The target is a CarD family transcriptional regulator from Eubacteriales.

Target sequence: MWSERSNSMFQIGQTVLYGMEGVCTIEERKKMKVGHTRASYYVLRPVFRPHSTIFVPEDNAHLLSKMRPVLSKEEILQILQEAPLEELVWIEDANERKLEYQKILIGGERLWLLRLIRTLYLRREQLQRGGKHLRTGDEQMLRDAEKLLNDEFALVLNIAQHEVPEYIRSRIELSA

Starting binder, a nanobody numbered straight along its chain: EVQLVESGGGLVQAGGSLRLSCVASGITYNLDYMAWYRQPPGNERDWVATILGGVTTYADSVKGRFTVSRDNAKNTLYLQMNSLEPEDTATYYCWDQSRKIWGQGTLVTVSS

Co-folded model of the target and the binder:
Amino acid sequence: MWSERSNSMFQIGQTVLYGMEGVCTIEERKKMKVGHTRASYYVLRPVFRPHSTIFVPEDNAHLLSKMRPVLSKEEILQILQEAPLEELVWIEDANERKLEYQKILIGGERLWLLRLIRTLYLRREQLQRGGKHLRTGDEQMLRDAEKLLNDEFALVLNIAQHEVPEYIRSRIELSA
Amino acid sequence: EVQLVESGGGLVQAGGSLRLSCVASGITYNLDYMAWYRQPPGNERDWVATILGGVTTYADSVKGRFTVSRDNAKNTLYLQMNSLEPEDTATYYCWDQSRKIWGQGTLVTVSS
């Protein structure tokens, strides 16, 4: 689990997953004057949106808890071996479901992100057999979760983003 | 275990070029997440460039002048340095971000 000391050791040049911003490179640590005091920030550059800039205060533990190192290839393979076919418990109230699933999107736990994707994907398939569709909010959540996972996995595995779903499927079938 | 050995440093005049090599021990092609850092005399290590997968990123001070590449068959990471300036004088280190391993460093001196 995350520790306060581990977060203080993020290096400039490191690639991290930062909440829903996705994979970013830490380009600098910048001291900026805010009023009469100087505050220190990590300056993040989204790898796939390089014209955007994100500032994360070094002394804000809540925001720092959203920063996670990218996974190694070995860690990705381990997660795919352990990726259970277990779905998340379906929450019937759409507003409650949105709030709970948003925690997964910003939390940086990739196993939970995989479970979320699987849950929403299977629900979409089930609804389509009955001639129905996911609610718009659930569909957007699926797209957001897929983008976060696919961007990181594509980057770390050095494959195209569109190749990630088949890579995942093949590894899960092999680990059966 | 994995060890990183840099080479290719030396003395060069401003405007010149050098190519640094970082050779990883073993047969691993796990050079997919690597970085270059440099330590100017009397200063802390500064980030130079990161490679992760097929994506490279660079510090602003070296963009357009430095290029990272790798040859997985030789377990070697490269840093091509062009248009060198005296401010590029430093010991250059490669860094394996996955294993948290530094190389020994190679000195680059750029004379004016």

Every structure here is a model, and every effect on binding is a computed judgment of how well a structure prediction model rates the interface; nothing was measured.

## Trial 1: positions 30, 33 and 100

Does the variant with N to D at position 30, Y to N at position 33 and K to N at position 100 outperform the current lead, which is the starting binder, at predicted binding?

Result: No, it is predicted to underperform. In the lead, the binder's Y33, in CDR1, uses its side chain to hydrogen-bond the backbone of the target's T15, and it also packs against T15 and V70. In the variant the whole binder is modelled in a different pose. N33 now rests on the target's L63, while D30 forms a salt bridge with K66 and lies against I106. Position 100, in CDR3, has no lasting contact before or after. The likely lesson is that one new salt bridge does not make up for losing the original site. The lead stays as it was.

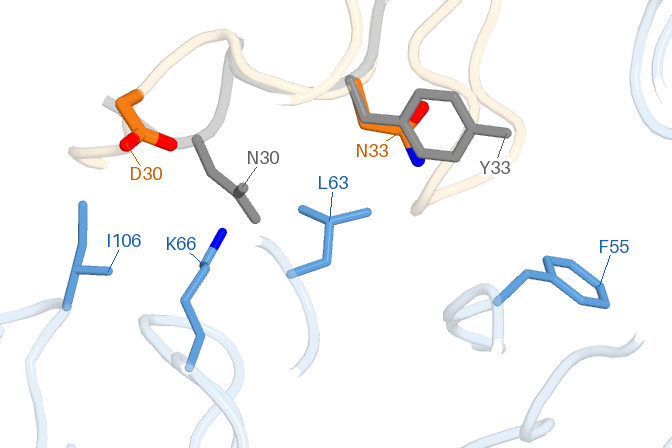
N to D at position 30 and Y to N at position 33, with the old side chains in gray, the new ones in orange and the target's F55, L63, K66 and I106 in blue. Throughout, dashed lines are the polar contacts of just the one model drawn; a bond that most other predictions lack is treated as absent in the text.

## Trial 2: positions 33, 52 and 53

I'm planning to introduce Y to F at position 33, L to F at position 52 and G to N at position 53. What happens to predicted binding?

Result: Predicted binding drops sharply. In the lead, Y33 bonds to the backbone of T15, and L52, in CDR2, packs between the target's T15 and L155. G53 only brushes L155 and N158. The model finds no dependable placement for the variant, so its new contacts can't be read. One probable factor is that phenylalanine lacks tyrosine's hydroxyl, so F33 cannot make that side-chain hydrogen bond. The three swaps came together, and their shares can't be separated. The lead is unchanged.

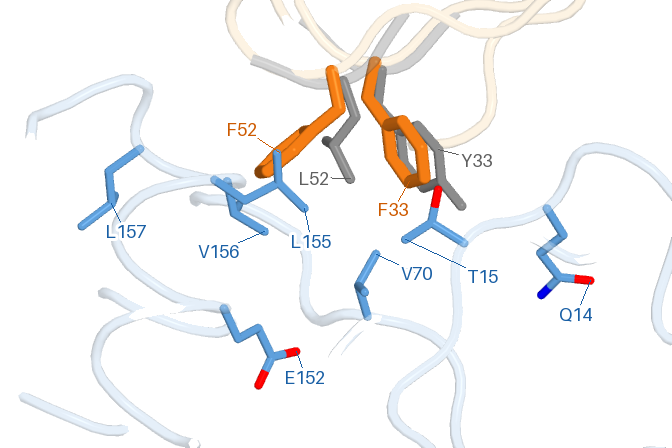
Y to F at position 33 and L to F at position 52, shown with the target's Q14, T15, V70, E152, L155, V156 and L157.

## Trial 3: positions 30 and 33

Evaluate N to F at position 30 with Y to F at position 33: predicted better binder, worse binder, or equivalent?

Result: Predicted worse binder. N30, in CDR1, has no lasting contact with the target in the lead, so the contact at stake is Y33's, to T15 and V70. F33 keeps the aromatic ring but not the hydroxyl, and the lost hydrogen bond to T15's backbone is a plausible part of the cost. F30 also adds a large greasy side chain, and its effect is not isolated. The variant's pose is too uncertain to show where either ring goes. The lead carries on without these swaps.

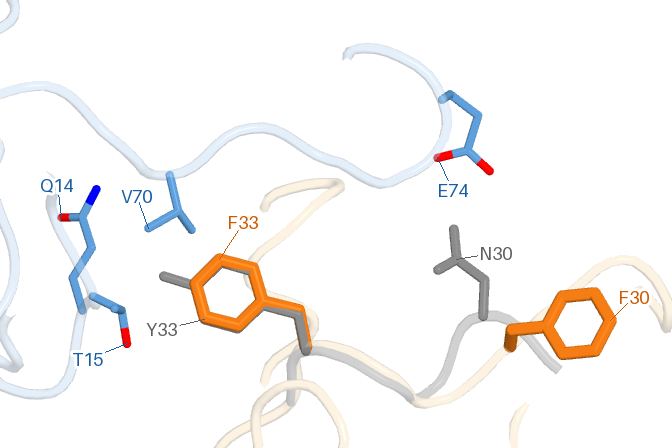
N to F at position 30 and Y to F at position 33, shown with the target's Q14, T15, V70 and E74.

## Trial 4: positions 29, 54 and 98

If the variant with Y to M at position 29, G to I at position 54 and S to A at position 98 were made, would it be expected to lose grip on the target?

Result: Yes, its predicted grip loosens a great deal. Of the three residues, only G54, in CDR2, has a clear contact in the lead: its own backbone hydrogen-bonds to the target's N158. Y29, in CDR1, and S98, in CDR3, have none that last. Isoleucine still has a backbone, so the swap does not remove the bonding group itself. With no trustworthy pose for the variant, the contacts leave the size of the drop unexplained. The lead stands.

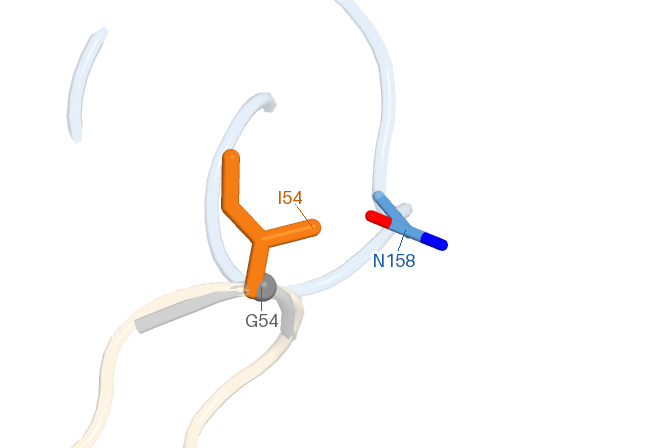
G to I at position 54, shown with the target's N158.

## Trial 5: positions 29, 54 and 98

Does the variant with Y to P at position 29, G to N at position 54 and S to N at position 98 outperform the current lead at predicted binding?

Result: No, it is predicted to fall far short. The starting contacts are those of the previous trial: G54's backbone bonds to N158, and the other two residues hold nothing steadily. Here position 54 receives a polar side chain instead of a greasy one, and the prediction is again poor. The model does not settle on a placement, so the contacts cannot say which swap does the harm. None of the three is carried forward.

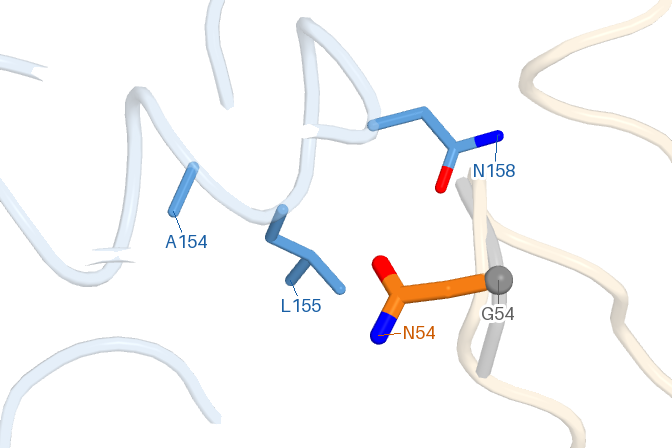
G to N at position 54, shown with the target's A154, L155 and N158.

## Trial 6: positions 50, 54 and 57

I'm planning to introduce T to N at position 50, G to T at position 54 and T to W at position 57. What happens to predicted binding?

Result: Predicted binding falls heavily. All three residues sit in CDR2 and all touch the target in the lead. T50's side chain hydrogen-bonds to the backbone of G13, G54's backbone bonds to N158, and T57 packs on T25. Tryptophan is far larger than threonine, so W57 may not fit the space beside T25. That is only an inference, since the variant has no reliable pose and the swaps were made together. The lead remains the starting binder.

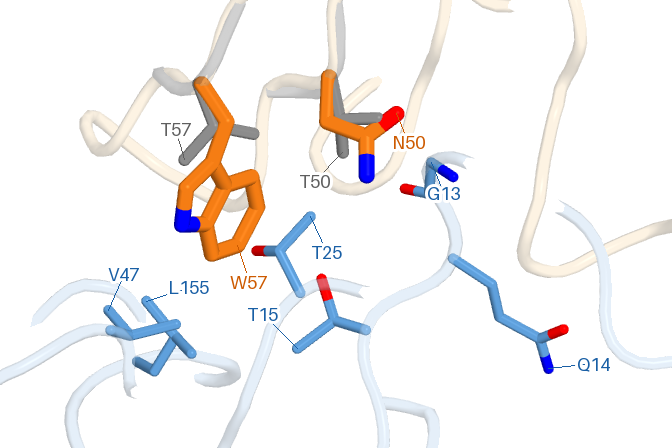
T to N at position 50 and T to W at position 57, shown with the target's G13, Q14, T15, T25, V47 and L155.

## Trial 7: positions 33, 52 and 54

Evaluate Y to R at position 33, L to Y at position 52 and G to S at position 54: predicted better binder, worse binder, or equivalent?

Result: Predicted worse binder, by a wide margin. The lead's Y33 bonds to T15 and packs on T15 and V70, L52 packs on T15 and L155, and G54's backbone bonds to N158. R33 places a positive charge where an aromatic ring had rested against V70, a greasy residue, which probably suits the spot poorly. The modelled pose is too unsure to confirm this, and the other two swaps may contribute. The lead does not change.

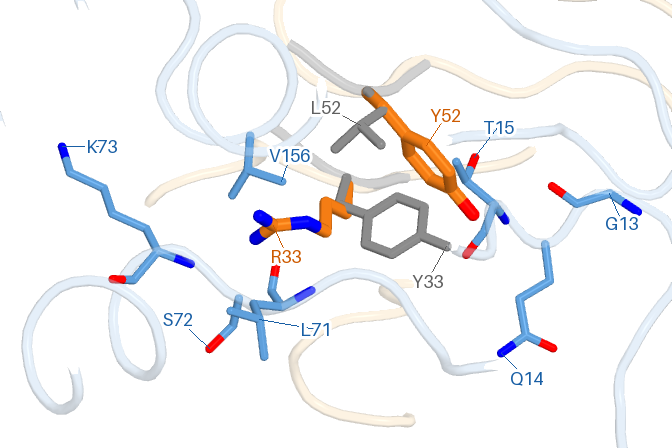
Y to R at position 33 and L to Y at position 52, shown with the target's G13, Q14, T15, L71, S72, K73 and V156.

## Trial 8: positions 30, 33 and 52

If the variant with N to D at position 30, Y to L at position 33 and L to F at position 52 were made, would it be expected to lose grip on the target?

Result: Yes, its grip is predicted to loosen severely. Y33 and L52 both lean on T15 in the lead, with Y33 also reaching V70 and L52 reaching L155. N30 contributes no lasting contact. Leucine is greasy enough to sit near V70, but it cannot hydrogen-bond through its side chain, so the link to T15's backbone is probably lost. No firm pose emerges for the variant, and the swaps cannot be untangled. The lead holds.

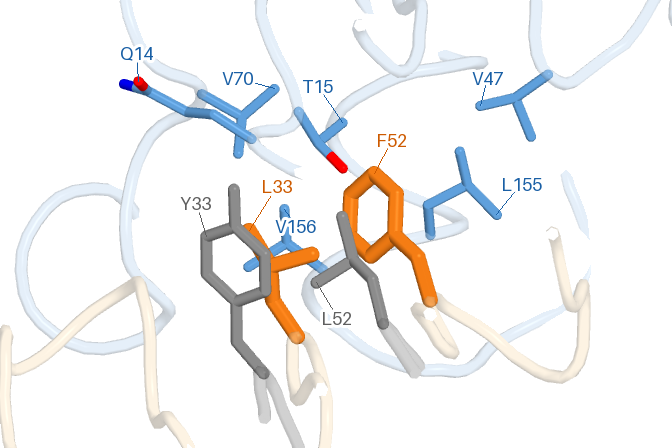
Y to L at position 33 and L to F at position 52, shown with the target's Q14, T15, V47, V70, L155 and V156.

## Trial 9: positions 33, 50 and 98

Does the variant with Y to N at position 33, T to M at position 50 and S to T at position 98 outperform the current lead at predicted binding?

Result: No, it is predicted to do far worse. Two side-chain hydrogen bonds are at stake: Y33 to the backbone of T15, and T50 to the backbone of G13. S98 has no lasting contact. Methionine's side chain is greasy and cannot replace threonine's hydroxyl, so the bond to G13 is likely gone. Asparagine at 33 is polar and could still bond, but the model offers no clear pose to check. The lead keeps Y33, T50 and S98.

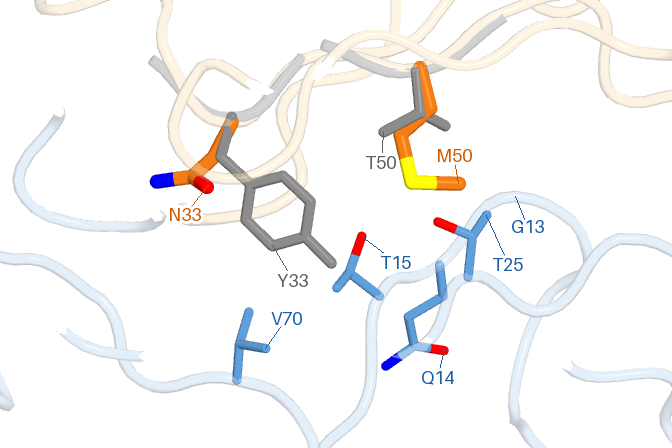
Y to N at position 33 and T to M at position 50, shown with the target's G13, Q14, T15, T25 and V70.

## Trial 10: positions 30 and 52

I'm planning to introduce N to Q at position 30 and L to E at position 52. What happens to predicted binding?

Result: Predicted binding decreases. L52 is the residue with contacts to lose, since it packs on T15 and L155, while N30 has none that last. Glutamate is charged, and burying a charge against a greasy residue such as L155 is usually unfavorable, which may explain the decline. The variant's own contacts can't be read with confidence, and the part played by Q30 is unknown. The starting binder is still the lead.

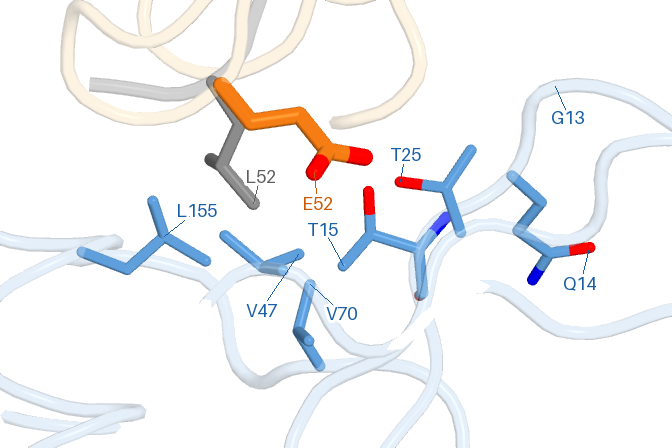
L to E at position 52, shown with the target's G13, Q14, T15, T25, V47, V70 and L155.

## Trial 11: positions 32, 33 and 54

Evaluate D to P at position 32, Y to N at position 33 and G to T at position 54: predicted better binder, worse binder, or equivalent?

Result: Predicted better binder, by a large margin. D32, in CDR1, had only grazed the target's V156, whereas P32 packs on it. N33 gives up Y33's packing on V70 but still hydrogen-bonds to T15. T54 loses the backbone bond to N158 and keeps only light contact there. Elsewhere, Y29 now packs on E74 and hydrogen-bonds to it, and L52 adds V70 to its packing. An uncharged proline probably suits greasy V156 better than a charged aspartate does, though the gain belongs to the three swaps jointly. All three are carried forward in the new lead.

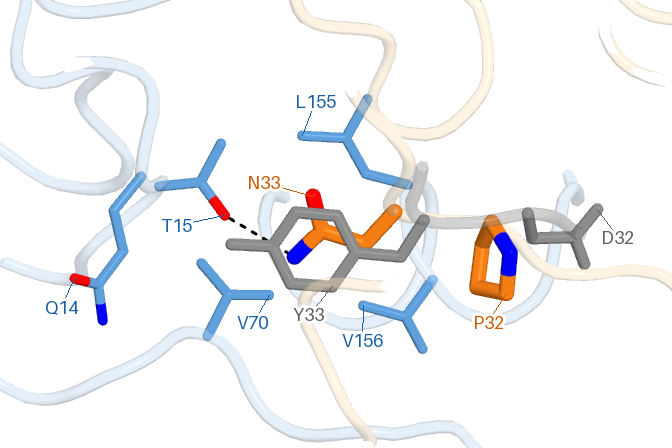
D to P at position 32 and Y to N at position 33, shown with the target's Q14, T15, V70, L155 and V156.

## Trial 12: positions 28 and 100

If the variant with T to D at position 28 and K to N at position 100 were made, would it be expected to lose grip on the target?

Result: No, its predicted grip tightens. Neither swap gains a lasting contact of its own. T28, in CDR1, had none and D28 has none, while K100 had lightly touched Q14 and N100 does not. The visible change is nearby: the binder's W95, in CDR3, now packs on the target's Q14. That may be part of the gain, but the contacts don't show how either swap brings it about. Both join the lead, alongside P32, N33 and T54.

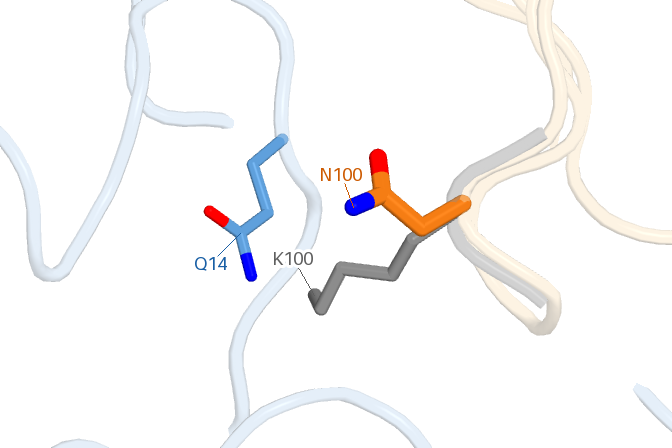
K to N at position 100, shown with the target's Q14.

## Trial 13: positions 32, 53 and 95

Does the variant with P to L at position 32, G to M at position 53 and W to H at position 95 outperform the current lead at predicted binding?

Result: No, it is predicted to underperform badly. In the lead, P32 packs on V156, W95 packs on Q11 and Q14, and G53 just reaches L155. Histidine is smaller than tryptophan, so H95 probably covers less of the two glutamines. Leucine is greasy like proline, so greasiness at 32 is not what changed. The variant has no dependable pose, and the damage cannot be assigned to one swap. The lead keeps P32, G53 and W95.

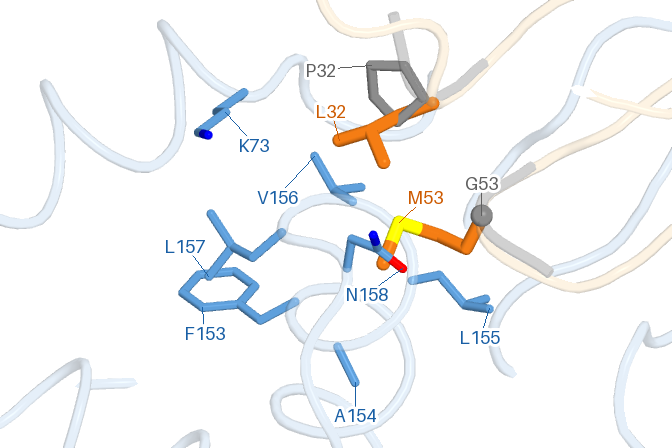
P to L at position 32 and G to M at position 53, shown with the target's K73, F153, A154, L155, V156, L157 and N158.

## Trial 14: positions 29 and 50

I'm planning to introduce Y to F at position 29 and T to L at position 50. What happens to predicted binding?

Result: Predicted binding drops steeply. In the lead, Y29 packs on K73 and E74 and hydrogen-bonds to E74, and T50 bonds to the backbone of G13. Neither phenylalanine nor leucine has a side chain that can hydrogen-bond, so both links are probably forfeited. The model moves the binder to a different pose, where F29 has no lasting contact and L50 packs on the target's H62 and L63. The lead is retained.

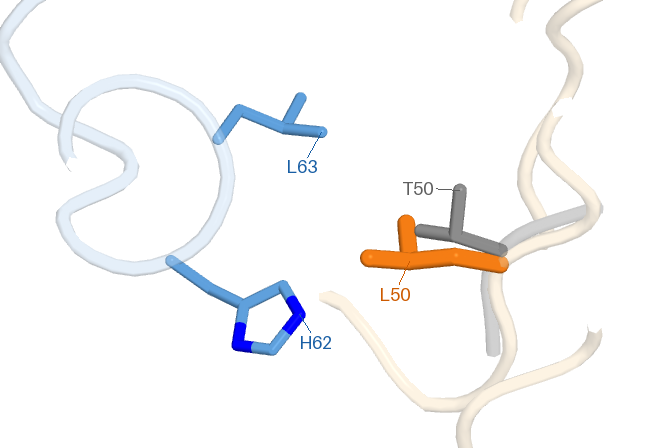
T to L at position 50, shown with the target's H62 and L63.

## Trial 15: positions 50, 52 and 58

Evaluate T to L at position 50, L to N at position 52 and Y to R at position 58: predicted better binder, worse binder, or equivalent?

Result: Predicted much worse binder. T50 holds the backbone of G13 in the lead, and L52 packs on T15, V70 and L155. Y58, also in CDR2, has no lasting contact. The first two swaps run against their surroundings: a greasy side chain replaces one that hydrogen-bonds, and a polar one replaces one that packs on greasy residues. That mismatch is a reasonable inference, but the variant's pose is unclear and R58's effect is unknown. Nothing is carried forward.

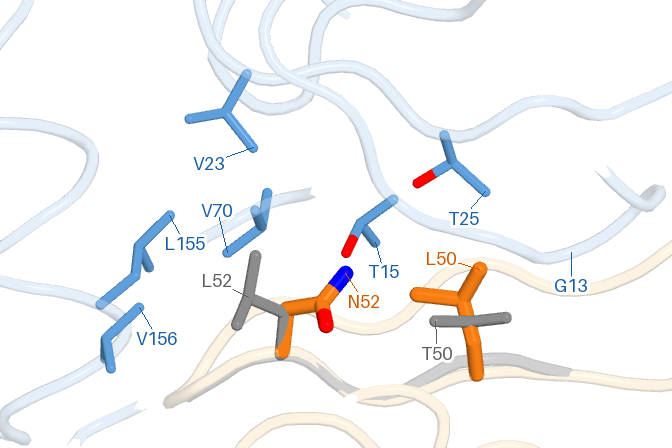
T to L at position 50 and L to N at position 52, shown with the target's G13, T15, V23, T25, V70, L155 and V156.

## Trial 16: positions 30 and 33

If the variant with N to D at position 30 and N to Y at position 33 were made, would it be expected to lose grip on the target?

Result: Yes, its predicted grip loosens greatly. N33 bonds to T15 in the lead. Y33 instead bonds to the backbone of V70 and L71 and packs on V70 and V156, while D30 only skims K73. The binder's R45 and W102 also come to pack on the target's W2. Against these gains, Y29 no longer packs on K73 and E74, and L52 no longer packs on V70. Those losses may outweigh the new contacts, although the contacts alone don't settle it. The lead keeps N30 and N33.

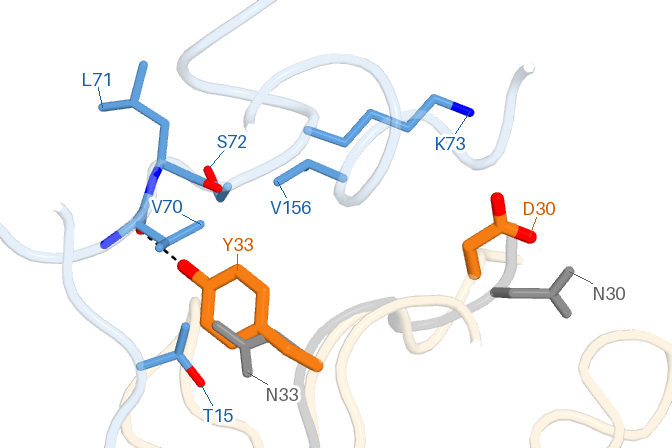
N to D at position 30 and N to Y at position 33, shown with the target's T15, V70, L71, S72, K73 and V156.

## The final design

The best design is the lead from Trial 12, the starting binder with D28, P32, N33, T54 and N100. It is predicted to bind far better than the start, and its modelled pose is a confident one.

Final sequence: EVQLVESGGGLVQAGGSLRLSCVASGIDYNLPNMAWYRQPPGNERDWVATILGTVTTYADSVKGRFTVSRDNAKNTLYLQMNSLEPEDTATYYCWDQSRNIWGQGTLVTVSS

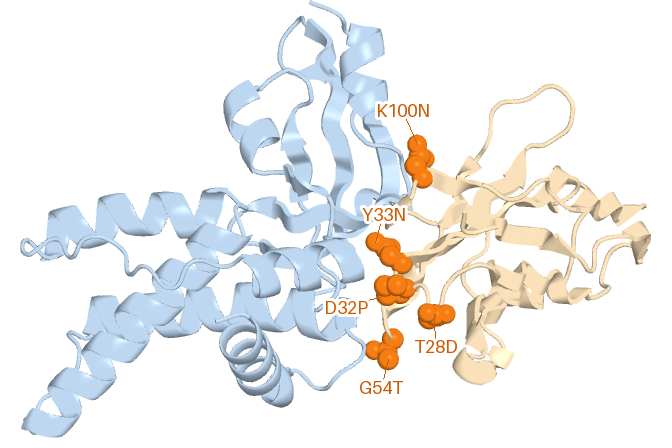
The whole final complex, with the target in pale blue, the binder in pale orange and the side chains that differ from the start as orange spheres.

## What this target wants from a binder

The predictions favor a small hydrogen-bonding side chain at position 50, where threonine holds the backbone of G13. Asparagine, methionine and leucine all came out far worse there, though always beside other swaps. At position 52 they favor leucine, packed among T15, V70 and L155. Aromatic, charged and polar replacements all lost ground, again in company.

In CDR1, the predictions favor Y29 for its contacts with K73 and E74, and P32 against V156. Position 33 depends on its neighbors. Asparagine fails in two combinations but works with P32 and T54, and restoring tyrosine alongside D30 does harm. No swap at position 30 appears in an improved design.

Position 54 tolerates threonine in the final design, but not in every combination. In CDR3, W95 covers Q11 and Q14, Q97 bonds to T15, and R99 forms a salt bridge with E74. The framework's W47 packs on I12, G13, T25 and E27, Y37 bonds to the backbone of I12, and V55 in CDR2 packs on V47 and L155. Q97, R99, W47, Y37 and V55 were never varied, so their importance is inferred from contacts alone.

The predictions therefore favor keeping greasy side chains against V70, L155 and V156, and hydrogen-bonding ones near G13, T15 and E74. They advise against putting charge at position 52 or trading away the hydroxyls at 29 and 50.